# Side-chain changes in a minibinder against a bacterial UspA domain protein

The target was a bacterial UspA domain-containing protein, and the starting design was a minibinder of 64 residues in three helices. All structures and binding effects described here were computed, not measured.

Target sequence: MKSLNKILLNLDAAVESQHALDFAVFLAKNCSATIIAVNIVNKNVVTNLARFSDNSIAEIEVELEENGWRYLYDAEEKAKSQEARIVIIQEYGYPEQALPKLAAEYKVDMIIIGQNPQIRKDVVQGKIAEQLIEHAPCAVLVVN

Starting design: SLVEDARQAEKIVPYWNGDEAYILARLLRKALKKVTDPEEKEALRRALEKAEEFVKWQEERYNN

In the starting model, the binder's Leu2, Asp5, Ala9, Leu24, Leu27, Leu28 and Leu44, drawn from all three helices, gathered around the target's Phe52. Trp16, in the binder's first loop, lay against Val45, Asn48 and Leu49 of the same target helix. The binder's Asp19 hydrogen-bonded to the target's Asn67 and Tyr71, and its Asp5, Arg26, Lys34 and Arg61 formed salt bridges with the target's Arg51, Glu63, Asp54 and Glu16, respectively. Each variant was made from the running best and compared with it.

1. Changing tyrosine 15 to phenylalanine, leucine 28 to histidine and lysine 34 to isoleucine was predicted to impair binding severely. The original side chains had touched the target at Ile119 and Val123, at Phe52, and at Asp54, respectively. The variant could not be placed reliably on the target. A polar histidine may have suited Phe52 poorly, but the three changes could not be judged separately. The starting design remained the running best.

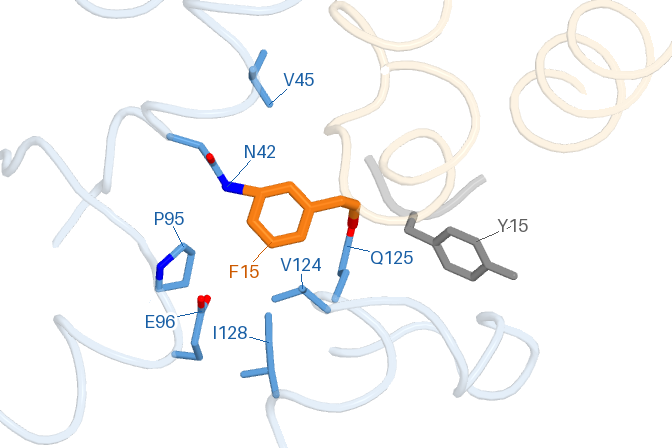
Tyrosine 15 to phenylalanine, with the old side chain in gray, the new one in orange and target residues, including Val45, Val124 and Gln125, in blue. Only one of the repeated predictions is pictured each time, with dashes for its possible hydrogen bonds; the text goes by what most predictions agree on, which may be fewer bonds.

2. With lysine 34 to valine alone, predicted binding was essentially unchanged. The lysine, on the second helix, had paired with the target's Asp54, whereas the short, uncharged valine made no consistent contact. The binder's Arg61 also lost touch with the target's Pro117. The salt bridge thus seemed dispensable, as exposed ion pairs often are when water competes for both charges. The change was not kept.

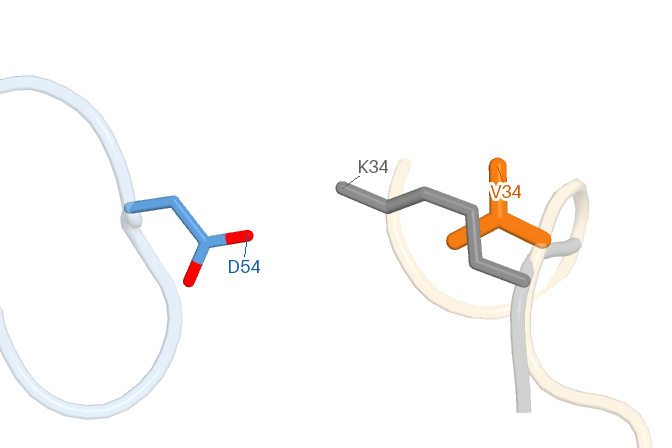
Lysine 34 to valine, shown with the target's Asp54.

3. Changing leucine 28 to isoleucine made no appreciable difference to predicted binding. Both side chains rested against the target's Phe52 from the second helix. They are equal in size and similarly nonpolar, and this site apparently accepted either pattern of branching. Leu28 was retained.

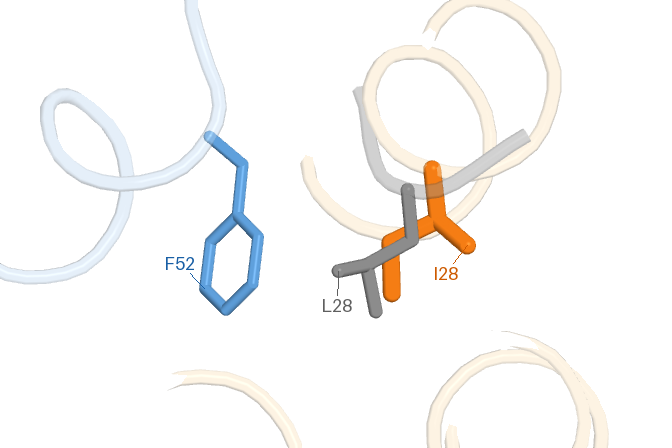
Leucine 28 to isoleucine, shown with the target's Phe52.

4. The variant with leucine 27 to histidine was expected to be a stronger binder. On the second helix, the leucine had touched the target's Leu49, Phe52 and Ser53. Histidine gave up Leu49, kept the other two and added a hydrogen bond to Ser53. Elsewhere, the binder's Asp19 lost its hold on the target's Asn67, and Ile23 lost contact with the target's Leu64. A ring that can both lie against an aromatic residue and bond to a serine plausibly suited this border between nonpolar and polar surface. The variant became the running best.

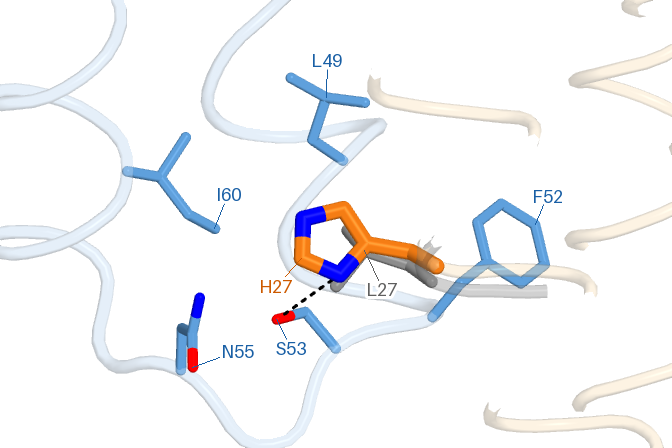
Leucine 27 to histidine, shown with the target's Leu49, Phe52, Ser53, Asn55 and Ile60.

5. Changing leucine 2 to tryptophan, tryptophan 16 to isoleucine and leucine 44 to phenylalanine greatly reduced predicted binding. Both leucines had bordered the target's Phe52, and Trp16 had covered its Val45, Asn48 and Leu49. No dependable model of the complex emerged. Larger rings may have crowded Phe52, or isoleucine may have been too small to replace the broad indole ring. None of the changes was carried forward.

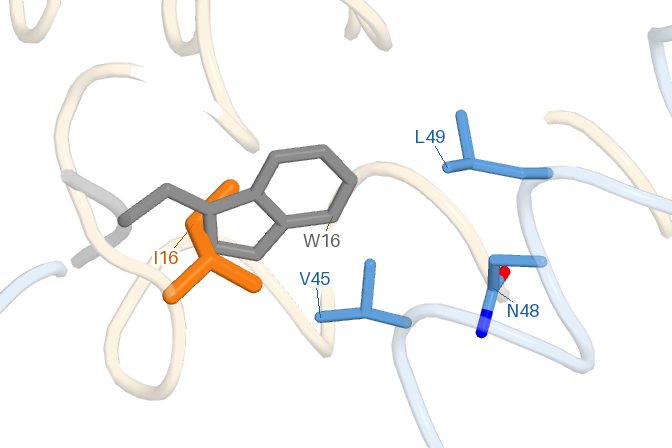
Tryptophan 16 to isoleucine, shown with the target's Val45, Asn48 and Leu49.

6. After aspartate 5 to leucine, isoleucine 23 to serine and leucine 28 to lysine, the design was expected to be a much weaker binder. Asp5 had paired with the target's Arg51, Ile23 had lain against its Leu49 and Glu63, and Leu28 had touched its Phe52. The variant's position on the target was uncertain. Together the changes removed a salt bridge and put polar groups at two nonpolar positions, any of which might have been costly. All three were discarded.

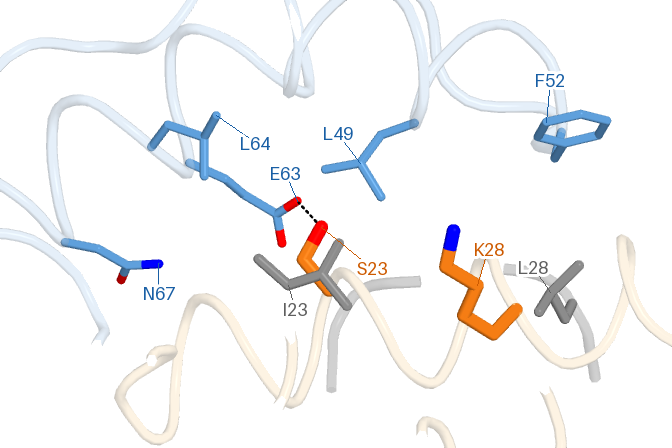
Isoleucine 23 to serine and leucine 28 to lysine, with target residues including Leu49, Phe52 and Glu63.

7. Changing lysine 34 to arginine was predicted to impair binding sharply. Arginine preserved the salt bridge to the target's Asp54 and added a hydrogen bond to the backbone of Phe52. The binder's Tyr15 and Asp19 gained hydrogen bonds to the target's Arg120 backbone and Asn67, respectively, while His27 lost contact with Phe52. That loss may have mattered, but the contacts did not clearly explain so large a decline. Lys34 stayed.

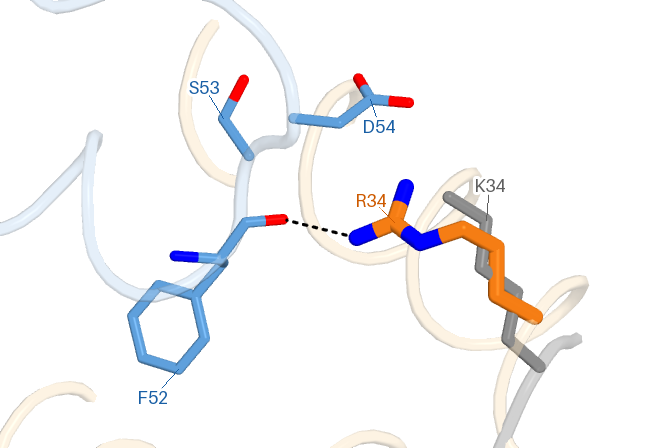
Lysine 34 to arginine, shown with the target's Phe52, Ser53 and Asp54.

8. Predicted binding was reduced by proline 14 to glycine. The proline, late in the first helix, had only grazed the target's Asn116 and Ile119, and glycine stayed faintly in touch with Asn116. A hydrogen bond from the binder's Gln58 to the backbone of the target's Val15 disappeared. With so little direct contact, one possible cause was glycine's flexibility, which could have loosened the approach to the Trp16 loop. The running best was unchanged.

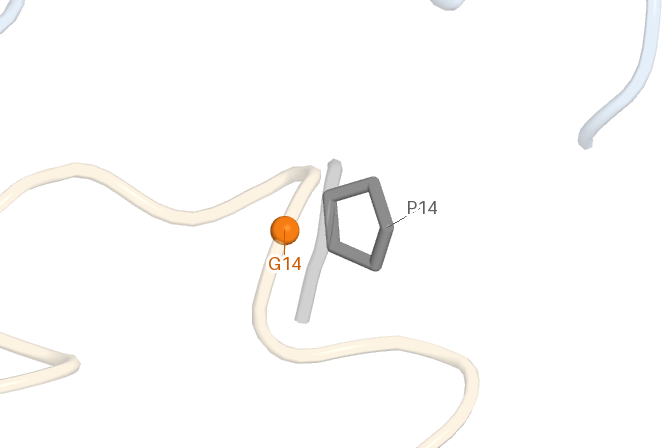
Proline 14 to glycine, with no target residue close enough to be drawn.

9. Changing glutamate 20 to alanine caused a large fall in predicted binding. The glutamate, early in the second helix, had rested against the target's Val45, and with alanine the binder had no well-defined placement. Glutamate offers both methylene groups that can touch a valine and a charged tip, and alanine removed both features at once. The change was dropped.

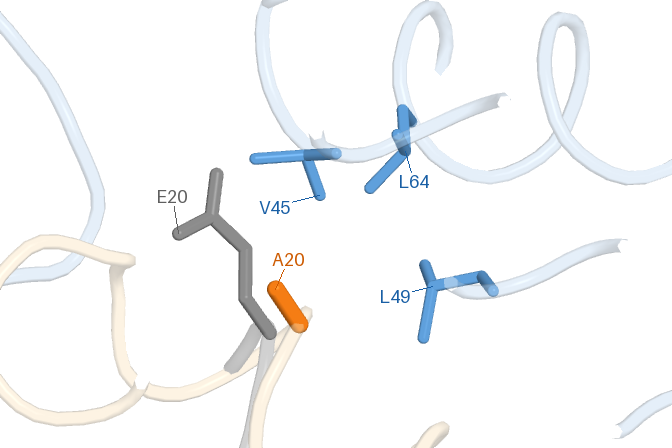
Glutamate 20 to alanine, shown with the target's Val45, Leu49 and Leu64.

10. Combining glutamine 8 to glutamate, lysine 11 to glycine and histidine 27 to tyrosine gave an expected binder far weaker than the running best. Gln8 had brushed the target's Asn48, whereas Glu8 formed a salt bridge with its Arg51. Neither residue at position 11 made a lasting contact. Tyr27 touched the target's Leu49, Phe52, Ser53 and Ile60, and hydrogen-bonded to Asn55 in place of Ser53. The binder's Gln58 again lost its bond to the target's Val15. Glycine may have destabilized the first helix, or tyrosine may have fitted less well despite its wider reach. The variant was set aside.

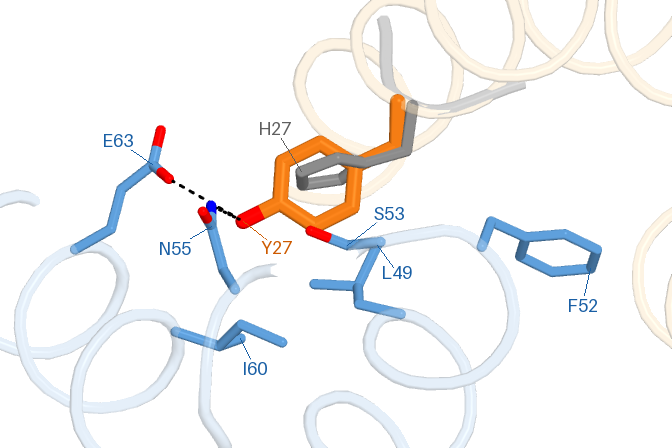
Histidine 27 to tyrosine, with target residues including Phe52, Ser53, Asn55 and Ile60.

11. Changing leucine 44 to isoleucine reduced predicted binding drastically. Leu44 had reached the target's Phe52 from the third helix, and the variant yielded no trustworthy arrangement of the two proteins. Isoleucine branches closer to the backbone, which may have disturbed either that contact or the binder's own core. The swap tolerated at position 28 was therefore not accepted here, and Leu44 remained.

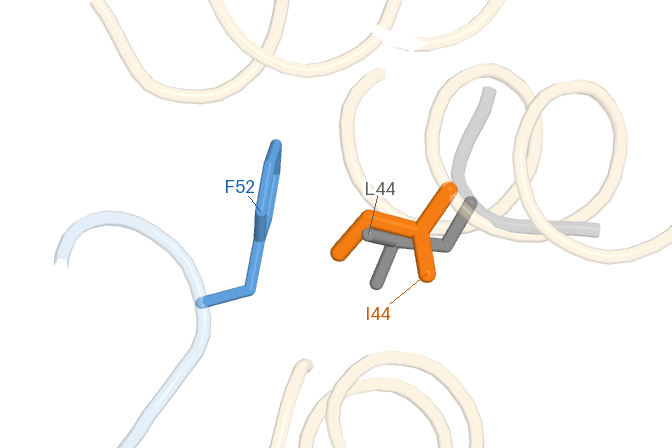
Leucine 44 to isoleucine, shown with the target's Phe52.

12. Changing tyrosine 15 to serine was predicted to improve binding. In the running best, the tyrosine at the end of the first helix had touched the target's Ile119 and hydrogen-bonded to its Asp122. Serine kept the Ile119 contact and bonded to Gln125 instead. A small hydroxyl-bearing side chain may have fitted beside this target loop more easily than a bulky ring. This variant, now carrying Ser15 and His27, became the running best.

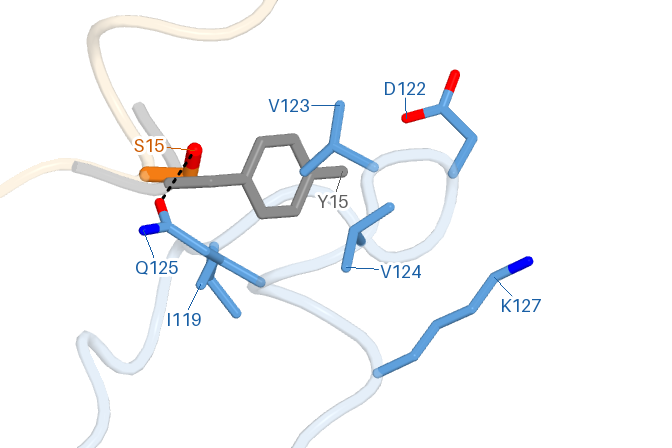
Tyrosine 15 to serine, with target residues including Ile119, Asp122 and Gln125.

13. With arginine 61 to aspartate, the design was expected to be a far weaker binder. The arginine, on the third helix, had lain against the target's Val15 and formed a salt bridge with its Glu16. Aspartate hardly reached Val15 and lost the bridge. The binder's Ala6 and Gln58 also lost contact with the target's Phe52 and Val15, respectively. A short, negative side chain was probably a poor match for an acidic neighbor. Arg61 was retained.

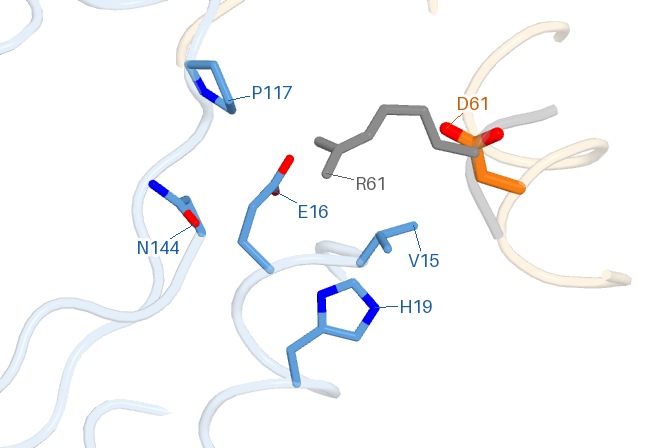
Arginine 61 to aspartate, with target residues including Val15, Glu16 and Pro117.

14. Predicted binding was greatly reduced by glutamate 20 to glutamine. Glutamine touched the target's Val45 just as glutamate had, so the contacts did not account for the result. Taken with the alanine variant, it suggested that the negative charge mattered, perhaps by stabilizing the start of the binder's second helix. Glu20 was left in place.

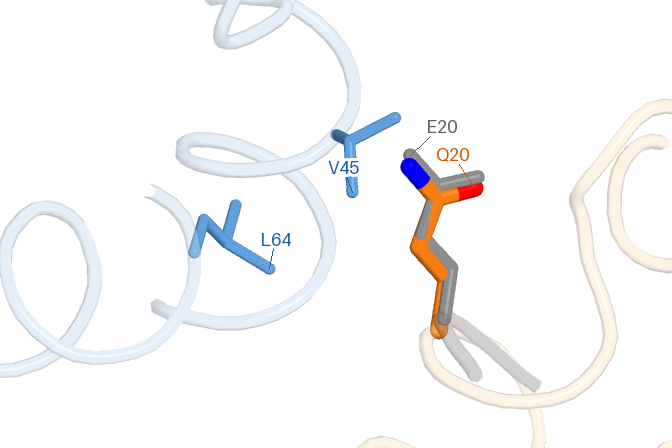
Glutamate 20 to glutamine, shown with the target's Val45 and Leu64.

15. Changing glutamine 8 to glutamate, proline 14 to lysine and tryptophan 57 to leucine was predicted to improve binding. Position 8 only skimmed the target's Asn48 and Arg51, before and after. In the running best, Pro14 had made a backbone hydrogen bond to the target's Asn116, and Trp57 had touched the same residue. Neither replacement held a regular contact. The binder's Tyr62 gained a hydrogen bond to the backbone of the target's Ala13 and a contact with its Gln18, while Gln58 lost its bond to Val15. The third helix may have settled differently, but no single change could be credited. All three passed into the new running best.

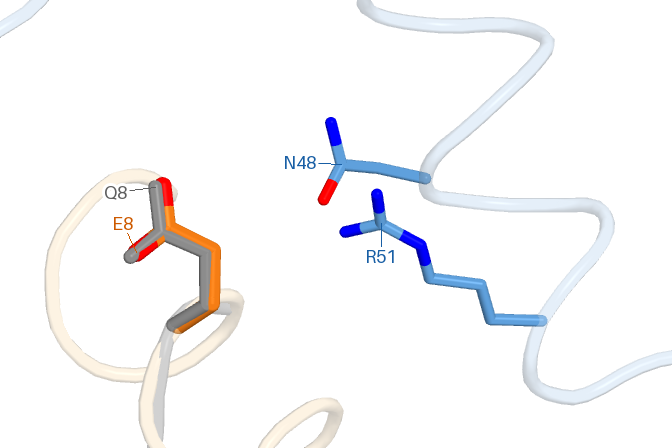
Glutamine 8 to glutamate, shown with the target's Asn48 and Arg51.

16. Changing asparagine 17 to methionine was predicted to impair binding heavily. The asparagine, in the binder's first loop, had sat against the target's Ala13 and Ala14. With methionine, no reliable bound structure was obtained. The longer side chain may not have fitted, or the loop may have needed asparagine's polar group to hold its shape. The change was not adopted.

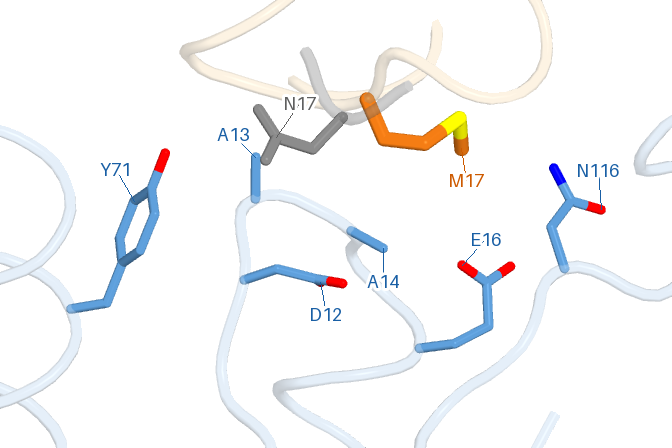
Asparagine 17 to methionine, with target residues including Asp12, Ala13 and Ala14.

The best design overall was variant 15, which differed from the start by Glu8, Lys14, Ser15, His27 and Leu57. Its interface was modelled with confidence, and its predicted binding was greatly improved over that of the starting design.

Final design: SLVEDAREAEKIVKSWNGDEAYILARHLRKALKKVTDPEEKEALRRALEKAEEFVKLQEERYNN

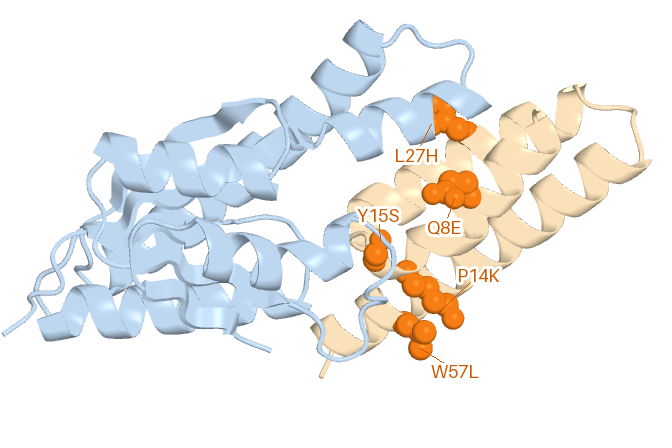
The final complex, with the target in pale blue, the binder in pale orange and the side chains that differ from the start as orange spheres.

For this target, the predictions favored a closely fitted, mostly nonpolar pocket around its Phe52, lined by the binder's Leu2, Ala6, Ala9, Leu24, Leu28 and Leu44. Position 28 accepted isoleucine, whereas position 44 preferred leucine. At the pocket's edge they favored histidine at 27, able to bond to the target's Ser53. Trp16 and Ile23 covered the target's Leu49 in the best model, although neither was changed on its own.

Elsewhere in the binder, the predictions favored a small polar residue at 15, asparagine at 17, glutamate at 20 and a long, positive side chain at 61 facing the target's Glu16. The salt bridge from position 34 appeared optional. They disfavored glycine at 14, methionine at 17, loss of charge at 20, arginine at 34 and an acidic residue at 61. Neither a conservative change nor an added contact was a dependable guide to better predicted binding.